A glutamate on one of the helices of diadenosine tetraphosphate (Ap4A) hydrolase was the landmark of this site, with the binder's CDR2 loop gathered around it. Nearby, the target offered a strand with exposed backbone and an aromatic patch formed by a tyrosine and a phenylalanine. The binder was a 119-residue nanobody, numbered here sequentially rather than by an antibody scheme. All structures and outcomes came from computational prediction, and none was measured.

Target sequence: MSRCIFCDIKDNPDNIVVQNELAFAIYDKHPVSKGHILVIPKRHFDSFFEATEEEIVRLYQLINECKKIIDEQFKPSGYNVGVNVGYDAGQTVFHLHIHLIPRYKGDTTHPIGSGIRHIKD

Starting nanobody: EVQLVESGGGLVQPGGSLTLSCAASGFDFEEYRLAWYRQAPGKKRELVAGISLKSLKNYMDSVKGRFTISRDNAKNSVYLQMNSLRAEDTAVYYCAAFIWEDGEMITYWGQGTLVTVSS

The two are predicted to dock like this:
Amino acid sequence: MSRCIFCDIKDNPDNIVVQNELAFAIYDKHPVSKGHILVIPKRHFDSFFEATEEEIVRLYQLINECKKIIDEQFKPSGYNVGVNVGYDAGQTVFHLHIHLIPRYKGDTTHPIGSGIRHIKD
Amino acid sequence: EVQLVESGGGLVQPGGSLTLSCAASGFDFEEYRLAWYRQAPGKKRELVAGISLKSLKNYMDSVKGRFTISRDNAKNSVYLQMNSLRAEDTAVYYCAAFIWEDGEMITYWGQGTLVTVSS
């Protein structure tokens, strides 16, 4: 049995939102915001920079499908889309996962410079 | 209390059809996404079809063109129309709802309904 939780996601079916040939999406178990989704390749590899072009296309398609679902359900006003690559960038599961984080008016106490600029103190 | 109750499973010959139903209660049904999953013996559970609150539909590849998911918000029900059934469609089928509660998405499951496709 693999130790990778995303490789074993078929054993945790309660979170799969959508999938395609090369990728699947789940709700984050510790969401930053309402509707936070992880978009994940089916193949196990750690880094965004190791993805094939076909995998990138399929991941992007799934991100867009998830955005439509979240837009309908929660009507966010914005999104952060990002990846942590490497331990020092905060990666703790070494299977690529792309964060799709819905954002809502007033959801931070730091409206200027929130988002990506705040990933480092 | 959230409840999901599946019905409509049974024994059917290859090429046949079944309609699964899921009656839902205990939440604001029209505001949430619903899905059908299945689990064959000895296999992992898998997502079969999902439907958004505004009826955007998605399907696993092997059922596209054969299965149709639908919802009826007036009856708090979600359906799976299964046509052209094959032996590999044999599984317990589960209804699921994805509900935002207390800072997380919680998946609620029904008890399942068995579909057996056998010649």

In the starting model, the binder's Ser52, Leu53 and Lys54 surrounded that glutamate, Glu72. Arg33 of CDR1 reached the target strand at Val17, while Phe98, Trp100 and Met105 of CDR3 covered target Tyr27 and Phe74.

Judged against the starting design, Met105 to Ala diminished predicted binding. The methionine had lain against target Tyr27 and Phe74, and with alanine the nanobody could not be placed reliably. A methyl group was probably too short to reach those rings.

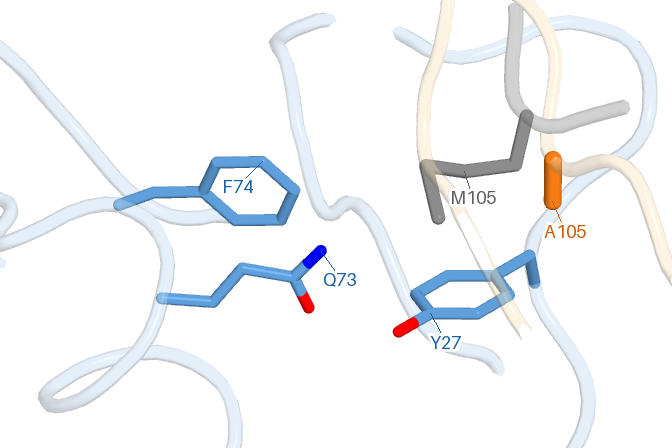
Met105 to Ala is shown near target Tyr27, Gln73 and Phe74, with the old side chain gray, the new one orange and target residues blue. The close-ups each come from a single predicted structure, whose polar contacts are dashed; only those that persist from model to model count as bonds in the text.

The variant combining Trp100 to Val with Met105 to Leu was predicted to bind far less tightly than the start. The tryptophan had rested on target Pro31, Lys34 and Phe74, beside the methionine's aromatic contacts. No dependable complex emerged, and the loss could not be assigned to either substitution alone.

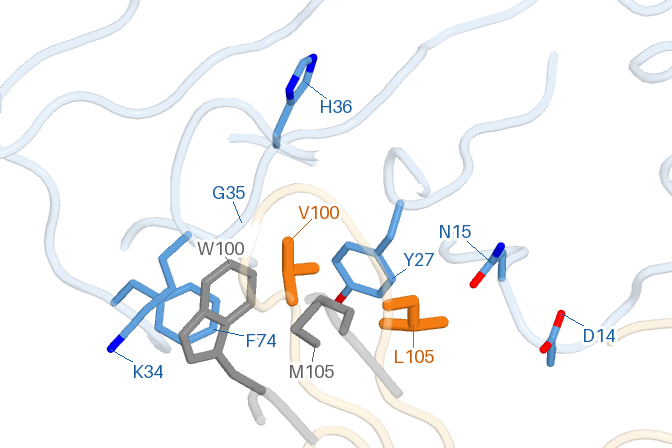
Trp100 to Val and Met105 to Leu are laid onto the earlier pose, near target Tyr27, Lys34 and Phe74.

With Leu53 to Asn in CDR2, the binder's modelled hold on the target was weaker. Leucine had leaned on target Glu72 and Gln73, whereas asparagine left the binding mode uncertain. Both target residues have nonpolar stems beneath their polar tips, which may suit a hydrocarbon better than an amide.

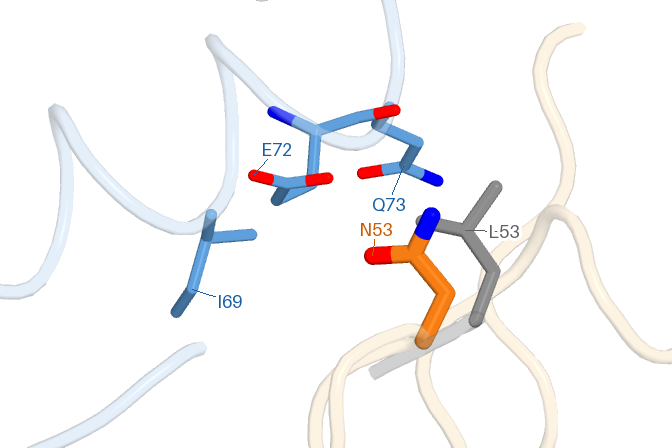
Leu53 to Asn is shown beside target Ile69, Glu72 and Gln73.

For predicted binding, Glu31 to Gln in CDR1 was essentially inconsequential. Either side chain only grazed target Gln73, so removing the charge presumably had little to act on. The start remained the best design so far.

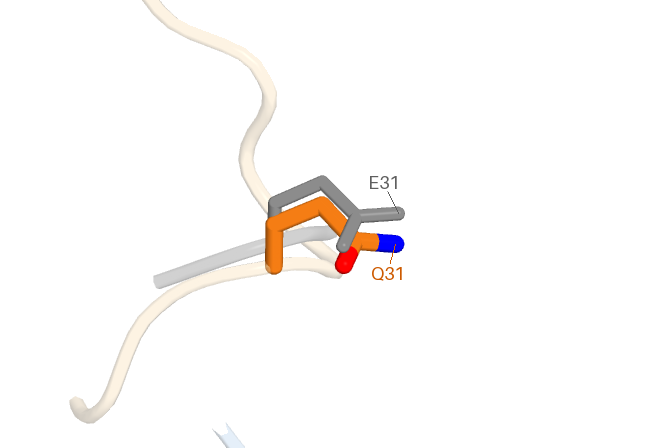
Glu31 to Gln is shown with no target residue close enough to be drawn.

The computed outcome of Arg33 to Asn with Phe98 to Leu was a large loss of engagement. Arginine had hydrogen-bonded to the backbone of target Val17 and lain against Val17 and Ile69, while phenylalanine had met target Tyr27. The variant had no trustworthy placement, and either smaller side chain might have been responsible.

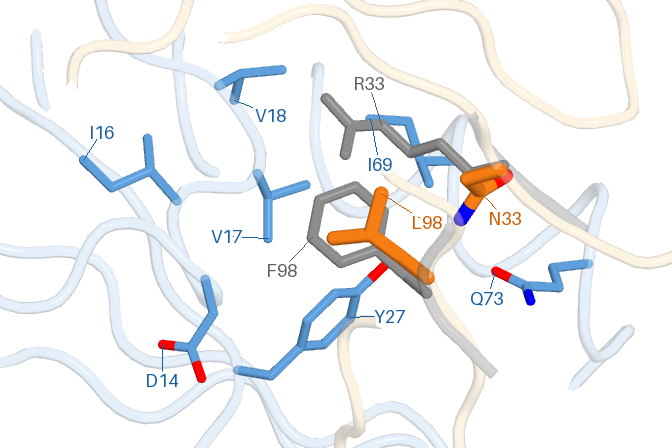
Arg33 to Asn and Phe98 to Leu are laid onto the earlier pose, near target Val17, Tyr27 and Ile69.

Compared with the start, Arg33 to Asn alone greatly diminished predicted binding. The complex was again ill-defined, so this substitution was damaging without any change at binder position 98. A short polar amide was probably a poor replacement for arginine's long aliphatic stem beside target Val17 and Ile69.

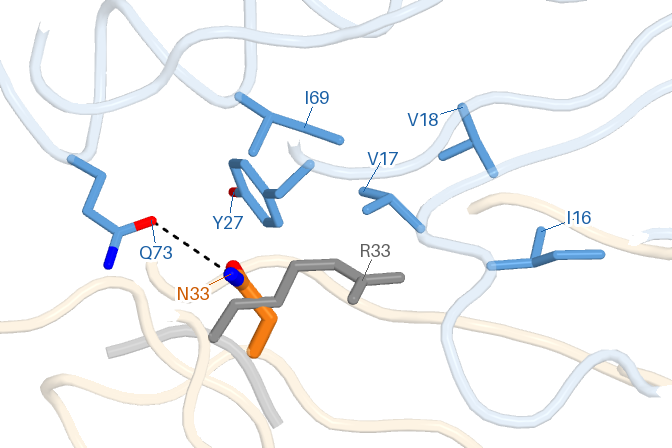
Arg33 to Asn is shown among target Val17, Val18 and Ile69.

The variant carrying Glu31 to Ser and Leu53 to Ile was predicted to bind more tightly than the start. Where glutamate had only brushed target Gln73, Ser31 hydrogen-bonded to it through its own backbone, and Ile53 kept leucine's contacts with target Glu72 and Gln73. The new bond may have helped, although the pair did not separate the two effects. Both substitutions were carried forward.

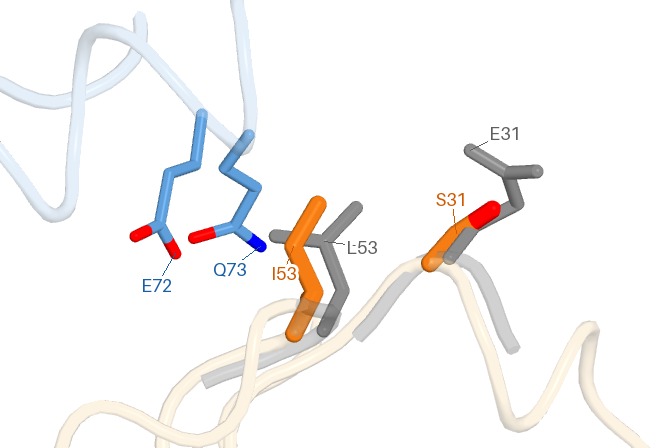
Glu31 to Ser and Leu53 to Ile are shown with target Glu72 and Gln73.

With Phe98 to Lys and Trp100 to Val, the modelled hold was stronger than in the best design so far. Lys98 exchanged phenylalanine's packing against target Tyr27 for a hydrogen bond to the backbone of target Asp14. Val100 gave up target Pro31 and Lys34 but touched Tyr27 as well as Phe74, perhaps taking over the phenylalanine's role. Elsewhere, framework Asp61 met target Glu21, while binder Ser31 lost its bond to target Gln73 and binder Tyr37 its bonds to the target backbone at Asp14 and Ile16. The pair was kept, with neither substitution separately credited.

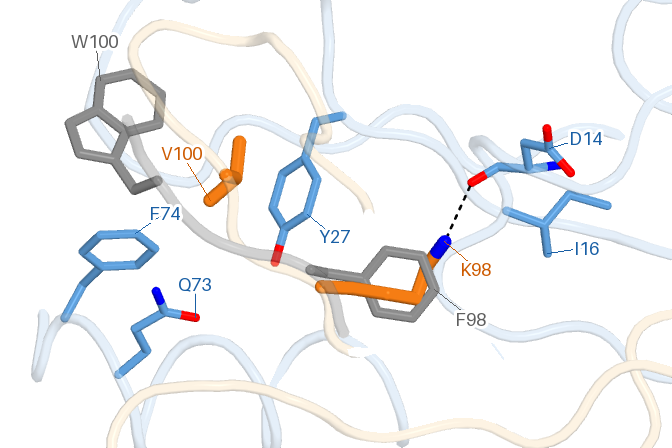
Phe98 to Lys and Trp100 to Val are shown near target Asp14, Tyr27 and Phe74, with the old binder laid onto the new pose.

For predicted binding, Asn58 to Asp in CDR2 was very harmful. Asparagine had sat against target Val18 and hydrogen-bonded to Glu65 and the backbone of Gln19, whereas aspartate gave no reliable arrangement. The likely reason is that a carboxylate, despite its similar shape, cannot donate hydrogen bonds and would repel Glu65.

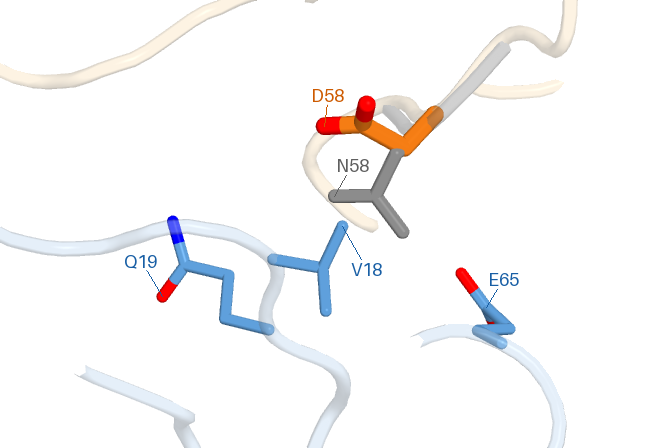
Asn58 to Asp is laid onto the earlier pose, beside target Val18, Gln19 and Glu65.

The result of Arg33 to Trp was a large loss in computed engagement. The indole contacted target Val17, Val18 and Ile69 but lacked arginine's bond to the Val17 backbone. Binder Asp61 and Lys98 even gained bonds to the target backbone, at Glu21 and Ile16 respectively. These contacts did not readily explain the loss, though the rigid ring may have been too bulky.

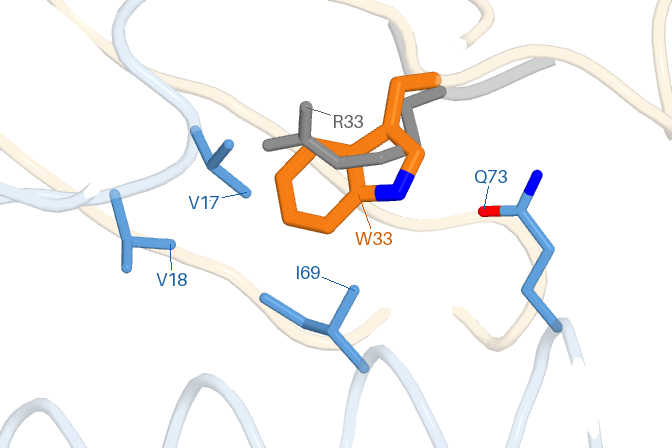
Arg33 to Trp is shown against target Val17, Val18, Ile69 and Gln73.

Judged against the best design so far, Ile53 to Leu improved predicted binding. Isoleucine had touched target Glu72 and Gln73; the restored leucine stayed against Gln73 and hydrogen-bonded to Glu72 through its backbone. Moving the branch away from the main chain may have let the loop settle better, and leucine was retained.

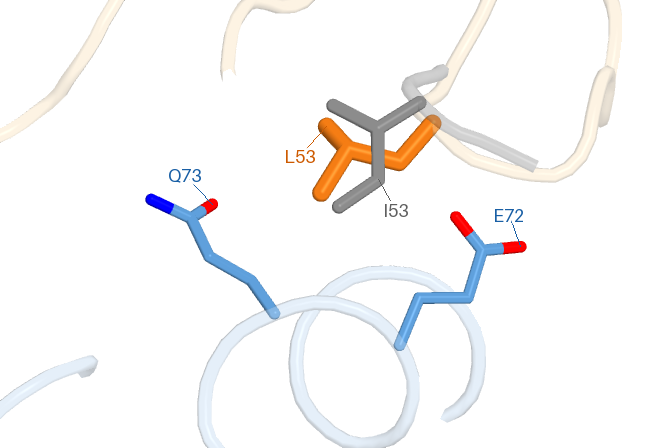
Ile53 to Leu is shown beside target Glu72 and Gln73.

The variant with Ser52 to Thr and Met105 to Leu was expected to bind far less tightly than the best design so far. Serine had hydrogen-bonded to target Glu72 and methionine had covered target Tyr27, but the new complex was too uncertain to interpret. Each substitution added a branch, and either could have spoiled a close fit.

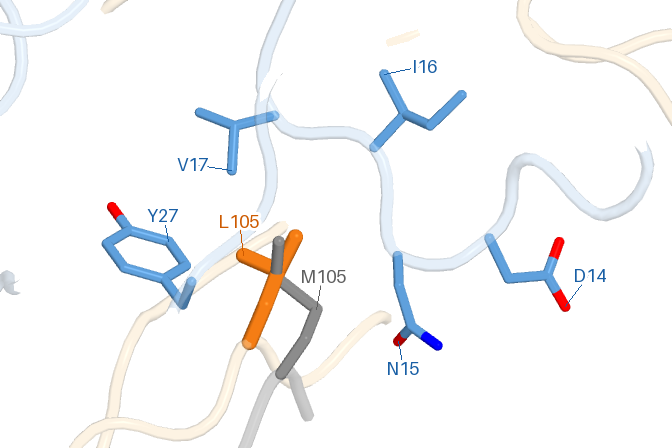
Met105 to Leu is shown near target Asn15, Val17 and Tyr27.

In the Arg33 to Leu variant, the binder's predicted hold was stronger. Leucine surrendered the bond to the target's Val17 backbone and only skimmed Val17, Tyr27, Ile69 and Gln73. Meanwhile binder Leu53 gained packing against target Glu72, and binder Lys98 moved its bond from the backbone of target Asp14 to that of Ile16. Given the asparagine and tryptophan results, a medium-sized nonpolar residue may have suited this space while letting its neighbours seat themselves. This became the best design so far.

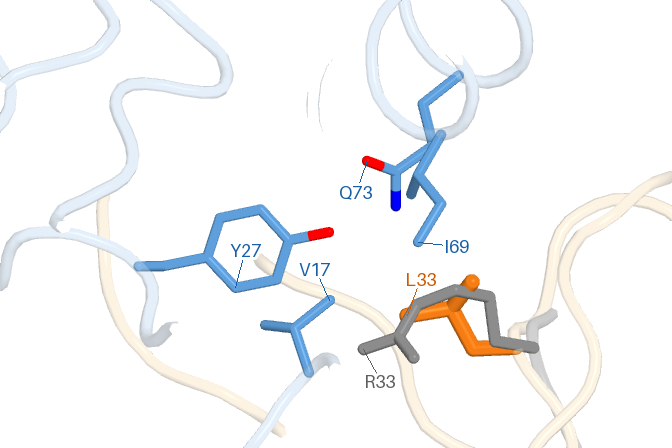
Arg33 to Leu is shown among target Val17, Tyr27, Ile69 and Gln73.

For modelled binding, Leu53 to Ala was severely harmful. Leucine had supplied a backbone bond to target Glu72 and packing against Glu72 and Gln73, and alanine yielded no convincing placement. Since alanine has the same backbone donor, the missing side-chain bulk was the likelier cause.

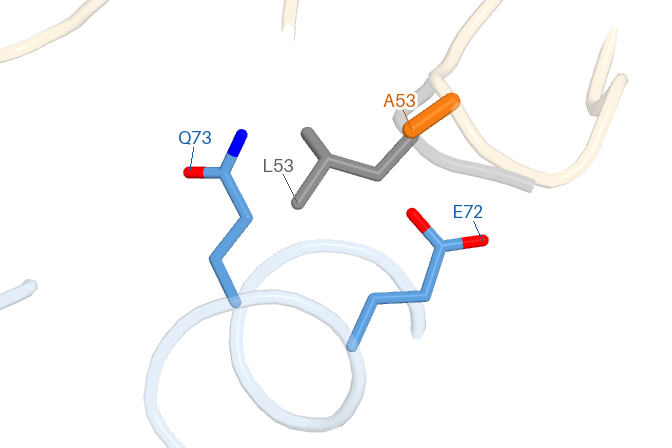
Leu53 to Ala is shown with target Glu72 and Gln73.

The predicted outcome of Leu53 to Pro with Met105 to Leu was a large loss of engagement. The former contacts with target Glu72, Gln73 and Tyr27 gave way to an unresolved binding mode. Proline has no backbone NH to offer Glu72, a plausible cause, but the accompanying substitution prevented a firm assignment.

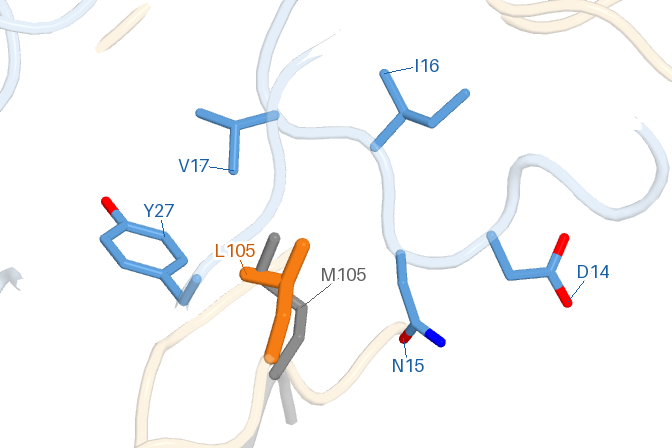
Met105 to Leu is shown with target Asp14, Val17 and Tyr27.

Relative to the best design so far, Asn58 to Phe greatly diminished predicted binding. The ring lay against target Val18 and Ile69, but the hydrogen bonds to Glu65 and the Gln19 backbone were gone. Binder Met105 gained contact with target Asn15 and Val17, while binder Lys64 came near the like-charged target Arg58. Extra packing apparently could not replace the amide's polar interactions.

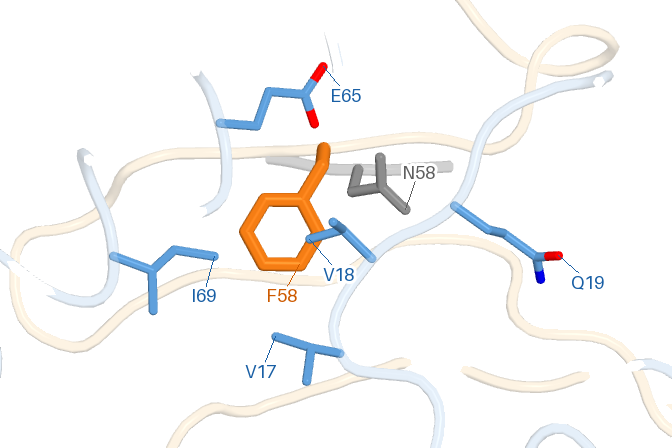
Asn58 to Phe is shown near target Val18, Gln19, Glu65 and Ile69.

The best design overall carried Glu31 to Ser, Arg33 to Leu, Phe98 to Lys and Trp100 to Val, and was predicted to bind far better than the start.

Final nanobody: EVQLVESGGGLVQPGGSLTLSCAASGFDFESYLLAWYRQAPGKKRELVAGISLKSLKNYMDSVKGRFTISRDNAKNSVYLQMNSLRAEDTAVYYCAAKIVEDGEMITYWGQGTLVTVSS

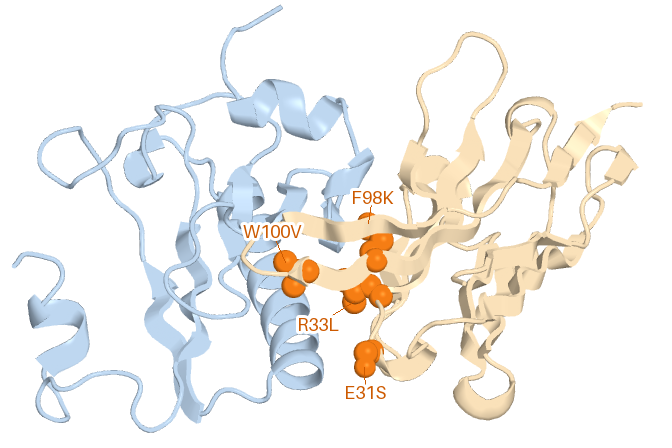
The whole final complex is shown with the target pale blue, the binder pale orange and side chains that differ from the start as orange spheres.

In that confidently modelled complex, binder Arg45 and Glu104 formed salt bridges with target Asp14 and Lys29, respectively. Framework Tyr37, Leu47 and Trp109 lined target Pro13, Asp14 and Ile16, although none of these binder positions was varied.

Above all, the predictions favored a CDR2 fitted to the target helix: Ser52 and the backbone of residues 53 and 54 bonding to target Glu72, leucine at 53 for packing, and asparagine at 58 bonding to target Glu65 and the Gln19 backbone. They also favored a moderate aliphatic side chain at binder position 33, methionine at 105 against target Tyr27, and Lys98 with Val100 as a pair, one reaching target backbone and the other the aromatic patch. Position 31 appeared more permissive. They disfavored asparagine or tryptophan at 33, small or polar residues at 53, an acid or aromatic ring at 58, and truncation at 105. Thr52, Pro53 and Leu105 also looked best avoided, though they appeared only in losing pairs and were never tested alone.